Interviewer: The starting design is a 64-residue minibinder: VAPGLSPGTERRLRRRSRRALARMAAANGMTTDEYRRFLRSLAAEARRSSGDPHKTPYLFFLNK

Its target is a ryanodine receptor Ryr domain-containing protein from Catenuloplanes: MSVFPIGTVAAVCHAANRALQTAIGDPRPSADIPEPWERAATEASIRAVLAGATPEELHDAWCALKVDDGWRYGPRRDPVTRTHPCLVPYDDLPEAERRKDALFHAIVRVLAGP

This is the structural model for those sequences.
């Protein structure tokens, strides 16, 4: 197995996410070139995966940020009511959402982990 | 078909979320408070860049 620098792994993850966004018709795709904040967020998550974080834990961390900002579950993302459909336990996520977390985890394990 | 979270489920989610943040913070050499501040700074930048005042940028999913 090859081990790549963390910045390279982050670039691969960003490109993979864009390909997935295109495949599912995401209305808000990422730009071709990741912004500095996108790279920093991705690299922080890569470090977590290398330290043993599971896809569930990555999801749970996102939930913590939303909850801290006053968000709760709702059937649609609505910034006015601060509701989001993914504010559920990982096992209750739609398969399409779980696949996003699993894709990231798989890329990191192959390129940067044991 | 749209279940709201029960109080028990929501409580469990909050507890797991706090534990997950602590582990991610440690993986990045930070305390949980430092990591929260780090992620909030990234969120502020993401909101400015995208024009979405509520974007929470962690990782892979811009609009998750």

How does the binder sit?

Designer: Its first helix lies along target residues Glu56 to Ala64, its second covers target Trp37 to Ala44, and its tail loop reaches target Trp62, Lys66 and Phe104. Every structure and outcome here is predicted, not measured.

Interviewer: What comes of Glu10 to Asp with Asn28 to Ile, in the first helix?

Designer: The mutant underperforms the start badly in silico, with no reliable placement. Binder Glu10 has no lasting contact, but Asn28 hydrogen-bonds to target Arg47 and the Ala44 backbone. Isoleucine's side chain cannot, making it the likelier cause.

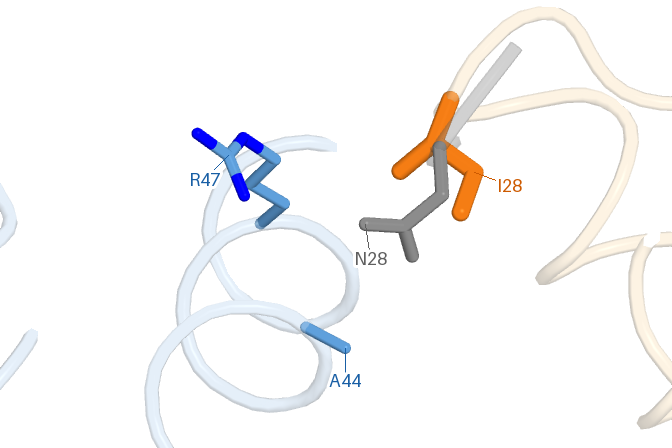
Asn28 to Ile, with the old side chain gray, the new orange, and target Ala44 and Arg47 blue. Dashes in these pictures mark polar contacts in a single prediction; the text goes by what most predictions agree on, which may be fewer bonds.

Interviewer: And Ala20 to Arg with Asn28 to Ile?

Designer: It too falls far short, without a dependable pose. Arginine might crowd binder Ala20's spot against target Glu57, Asp60 and Ala61, but the shared isoleucine is the simpler suspect.

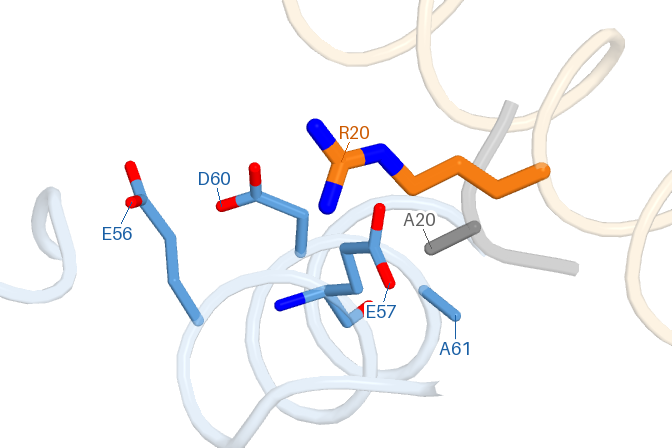
Ala20 to Arg beside target Glu56, Glu57, Asp60 and Ala61.

Interviewer: In the second helix, Tyr35 to Leu, Phe38 to Tyr and Arg47 to Glu?

Designer: They underperform heavily, and the binder shifts. Its Leu35 loses target Ala44, and its Tyr38 only grazes target Ala40. The charge reversal removes a salt bridge to target Asp69. Any of these could contribute.

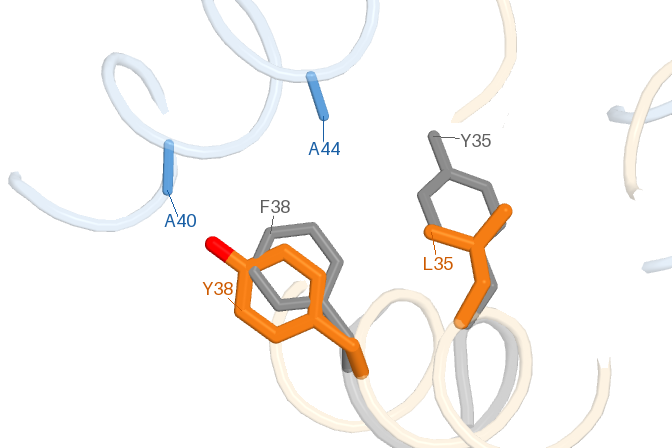
Phe38 to Tyr and Tyr35 to Leu near target Ala40 and Ala44.

Interviewer: In the tail, His54 to Asp, Thr56 to Asp and Lys64 to Arg?

Designer: That about matches the incumbent, still the starting design. Binder Asp56 pairs with target Lys66, and binder Arg64 with target Glu97 and Asp101, while position 54 loses target Trp71. Gains and losses may cancel.

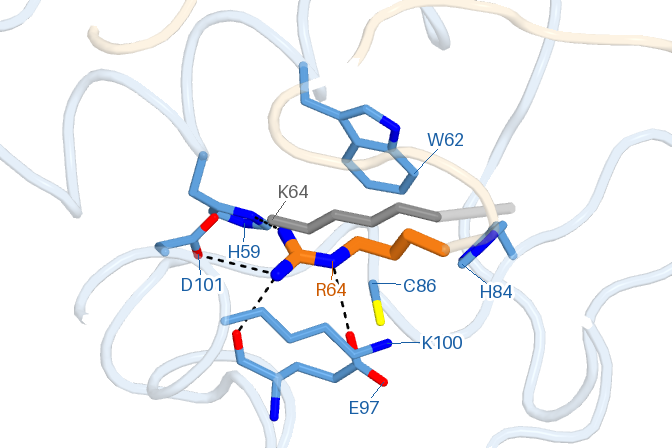
Lys64 to Arg among target Trp62, Glu97 and Asp101.

Interviewer: How about Phe38 to Tyr, Thr56 to Trp and Tyr58 to Met?

Designer: Performance is essentially unchanged. Binder Trp56 hydrogen-bonds to target Asp69 instead of Lys66, Met58 gives up target Trp62, and Tyr38 again skims target Ala40. That tyrosine alone therefore seems unlikely to explain the earlier collapse.

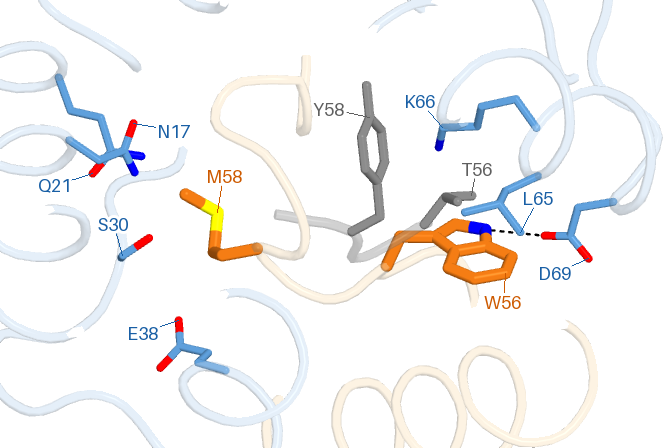
Thr56 to Trp and Tyr58 to Met, with target Leu65, Lys66 and Asp69.

Interviewer: Asn28 to Tyr with His54 to Met?

Designer: This underperforms by a wide margin. Binder Met54 keeps its contacts with target Trp71 and Pro79. Binder Tyr28 still rests on target Ala44 and Arg47 but makes neither hydrogen bond, again suggesting that the small amide matters.

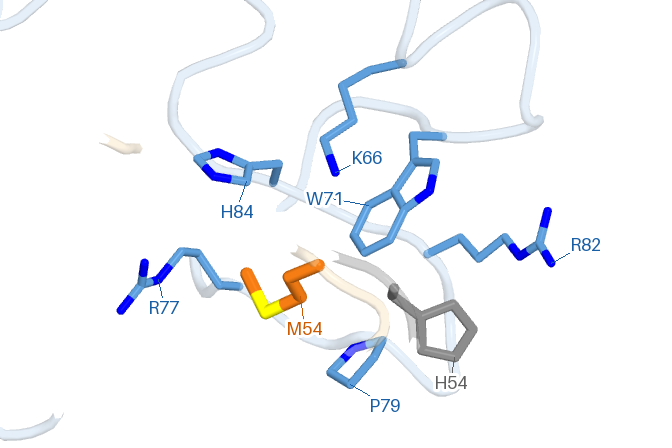
His54 to Met near target Trp71, Arg77 and Pro79.

Interviewer: Ala20 to Asn, Arg47 to Asn and Tyr58 to Trp?

Designer: Roughly a tie, in a shifted pose. Binder Asn20 retains only target Glu57, Asn47 trades the bridge to target Asp69 for a hydrogen bond to target Arg77, and Trp58 leaves target Trp62 to brush Asn17. The rearrangement may compensate.

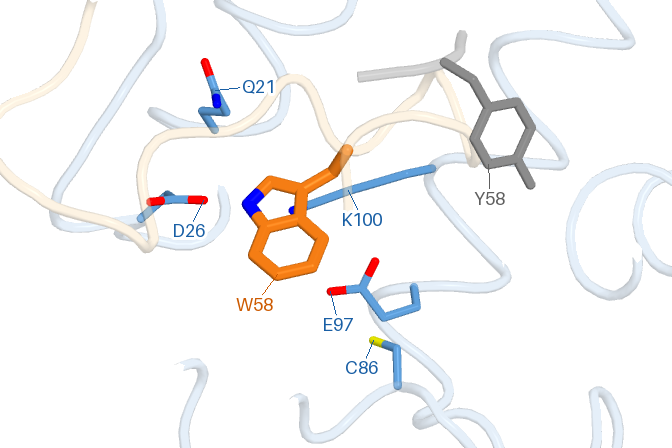
Tyr58 to Trp, the old binder overlaid on the new pose, near target Gln21, Asp26 and Lys100.

Interviewer: Arg40 to Lys, Ala46 to Phe and Pro57 to Tyr?

Designer: In silico, it underperforms severely. Binder position 40 has no persistent contact either way, and Phe46 still meets target Trp37. Tyr57 loses proline's contact with that ring, and perhaps also the stiffness proline gives the tail.

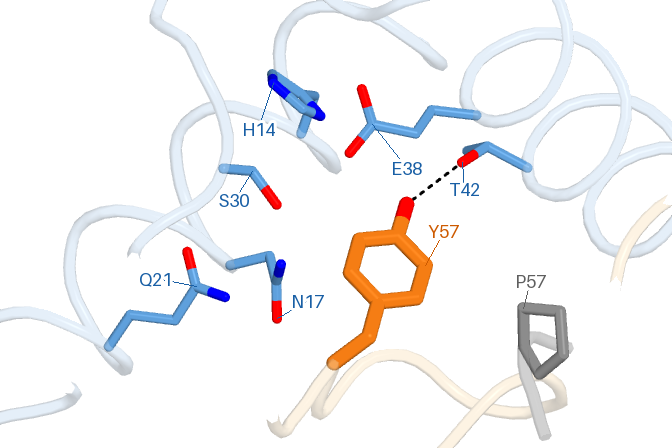
Pro57 to Tyr, the old binder overlaid on the new pose, near target Asn17, Ser30 and Glu38.

Interviewer: His54 to Asn with Thr56 to Asp?

Designer: This pair outperforms the start and becomes the incumbent. Binder Asp56 replaces a hydrogen bond to target Lys66 with a salt bridge, while Asn54 keeps target Trp71 and Pro79. Binder Arg40 also gains a bridge to target Asp68. An acid plausibly suits this basic patch, though the earlier Asp56 mutant only tied, so its companions seem to matter.

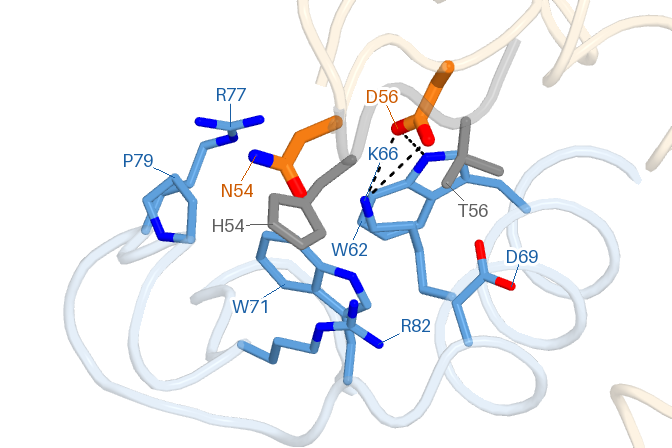
Thr56 to Asp and His54 to Asn beside target Lys66, Trp71 and Pro79.

Interviewer: From there, Arg16 to Met, Ala20 to Arg and Leu39 to Tyr?

Designer: It underperforms. Binder Arg20 bridges to target Glu57 and Asp60, and Tyr39 settles against target Ala41 and Leu65. But Met16 cannot pair with target Glu56, and binder Arg40 loses its bridge, apparently outweighing the gains.

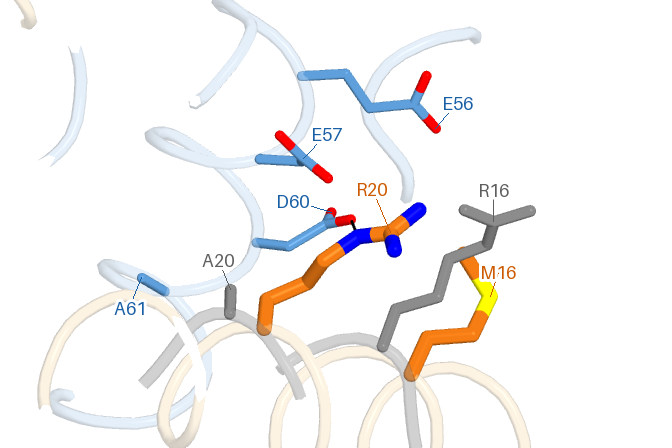
Ala20 to Arg and Arg16 to Met facing target Glu56, Glu57 and Asp60.

Interviewer: Met24 to Phe, Leu59 to Phe and Leu62 to Phe?

Designer: The mutant outperforms the incumbent in silico, and all three carry forward. In the first helix, Phe24 extends beyond target Ala48 and Ala61 to neighbors including Ser45 and Leu58. In the tail, Phe59 stays on target Leu65, and Phe62 adds target Ala16, Lys100, Phe104 and Ile107. Larger rings probably fill these mostly nonpolar surfaces better, though their contributions cannot be separated.

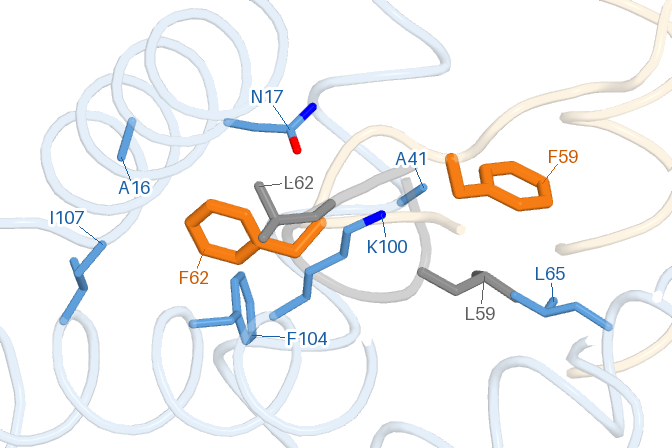
Leu62 to Phe and Leu59 to Phe with target Asn17, Leu65, Phe104 and Ile107.

Interviewer: Arg23 to Asn and Phe38 to Ile?

Designer: Together they underperform. The short, neutral Asn23 loses the salt bridge to target Glu57, and Ile38 lacks the ring's contact with target Ala40 and Ala44. Lost reach in either helix could be responsible.

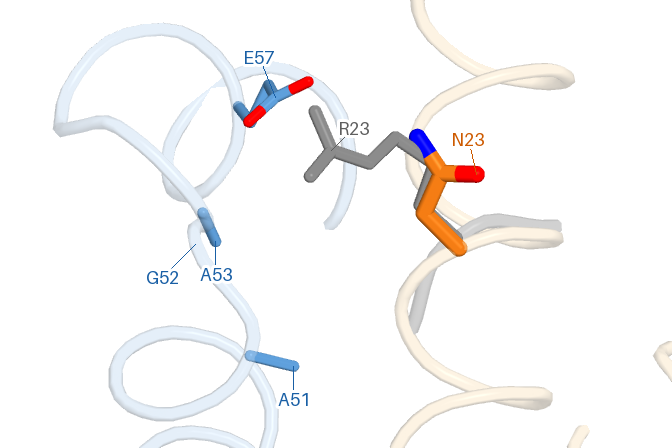
Arg23 to Asn near target Ala53 and Glu57.

Interviewer: Arg23 to Leu, Tyr35 to Phe and Lys55 to Phe?

Designer: This one outperforms the incumbent and replaces it. Binder Leu23 still lies against target Glu57, so that salt bridge appears dispensable. Phe35 keeps target Ala44, and Phe55 offers target Trp37 an aromatic partner. Elsewhere, binder Asp56 gains a bridge to target Arg28, and binder Tyr58 a hydrogen bond to target Glu38. The benefit could be nonpolar packing or these indirect changes.

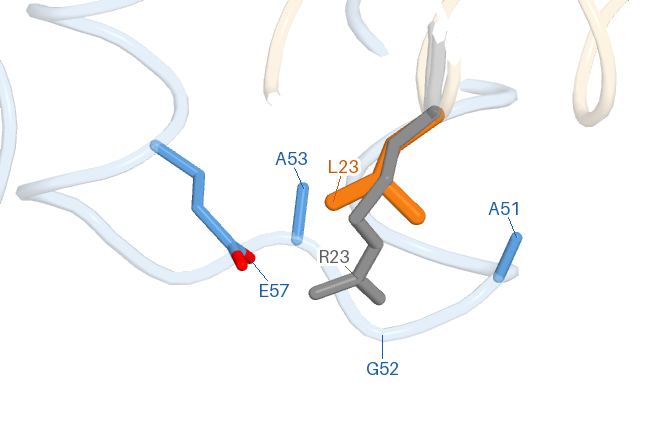
Arg23 to Leu near target Ala53 and Glu57.

Interviewer: Arg47 to Asn with Tyr58 to Phe?

Designer: It underperforms in silico. Binder Asn47 loses target Asp69, and Phe58, lacking a hydroxyl, leaves target Glu38, Ser30 and Trp37. Both positions changed earlier without evident cost, so their value may depend on the tail's present arrangement.

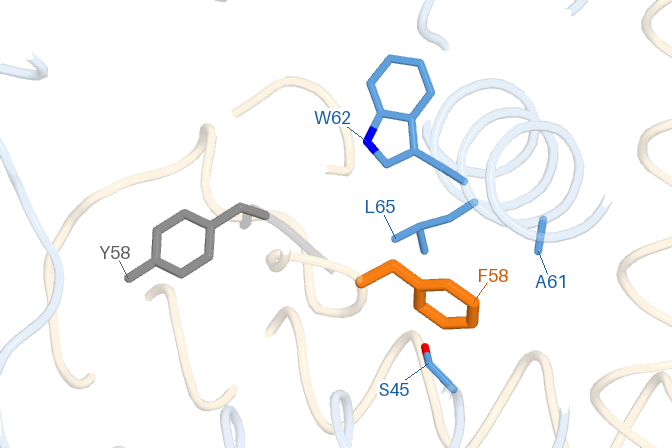
Tyr58 to Phe, the old binder overlaid on the new pose, near target Trp62 and Leu65.

Interviewer: Pro3 to Tyr, Ala20 to Ser and Phe35 to Val?

Designer: That falls far below the incumbent. Tyr3, in the binder's opening loop, reaches target Cys63, which the first helix loses. Ser20 preserves alanine's contacts, but Val35 loses target Ala44, as leucine did. Position 35 may need a ring's reach.

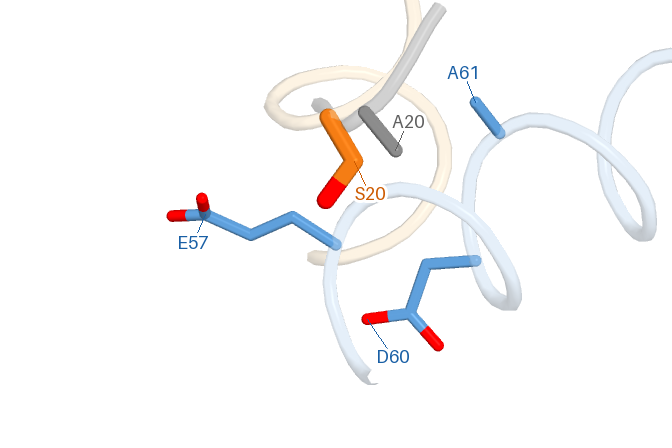
Ala20 to Ser against target Glu57, Asp60 and Ala61.

Interviewer: Ala46 to Val, Asp56 to Glu and Phe61 to Arg?

Designer: The mutant underperforms greatly. Binder Val46 stays on target Trp37, while Glu56 keeps target Lys66 and Arg77 but loses Arg28. Binder Arg61 bridges to target Asp101 but gives up Ser45, Leu58 and Phe104, probably a poor exchange for a well-packed ring.

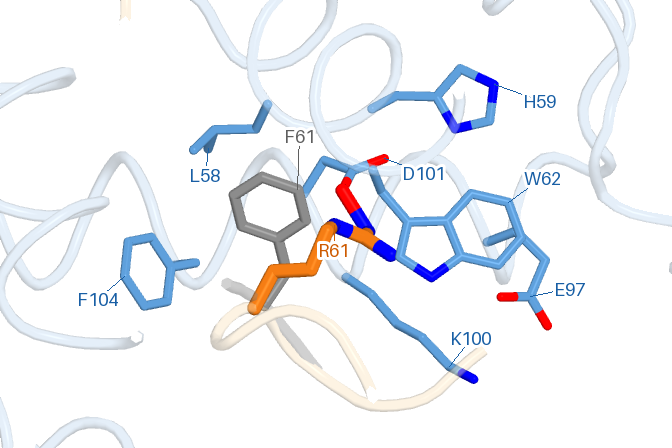
Phe61 to Arg among target Leu58, Trp62, Asp101 and Phe104.

Interviewer: Which design comes out best?

Designer: The one carrying Arg23 to Leu, Met24 to Phe, Tyr35 to Phe, His54 to Asn, Lys55 to Phe, Thr56 to Asp, Leu59 to Phe and Leu62 to Phe. It far outperforms the start in silico, with a confidently predicted interface. Its sequence is: VAPGLSPGTERRLRRRSRRALALFAAANGMTTDEFRRFLRSLAAEARRSSGDPNFDPYFFFFNK

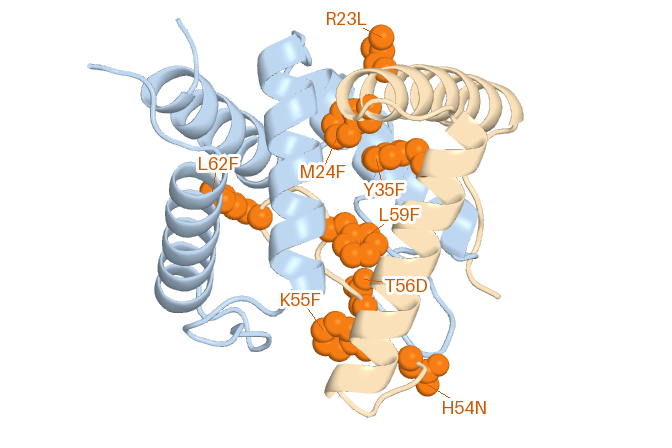
The whole final complex, with the target pale blue, the binder pale orange and the changed side chains as orange spheres.

Interviewer: So what does this target want from a binder?

Designer: The predictions favor aromatic rings on its nonpolar surfaces: binder Phe24 at target Ala48 and Leu58, Phe35 at target Ala44, Phe55 and Phe59 around target Trp37, and Phe61 and Phe62 around target Phe104. They also favor specific polar partners: binder Asn28 for target Ala44 and Arg47, Asp56 for target Arg28, Lys66 and Arg77, and, in the final tail, Tyr58 for target Glu38.

They argue against hydrophobic replacements for binder Asn28, smaller aliphatic residues at 35, a charge at 61, and giving up binder Pro57 or Arg16. Extra salt bridges alone do not assure better predicted binding. Since the mutations all come in groups, each preference remains an inference.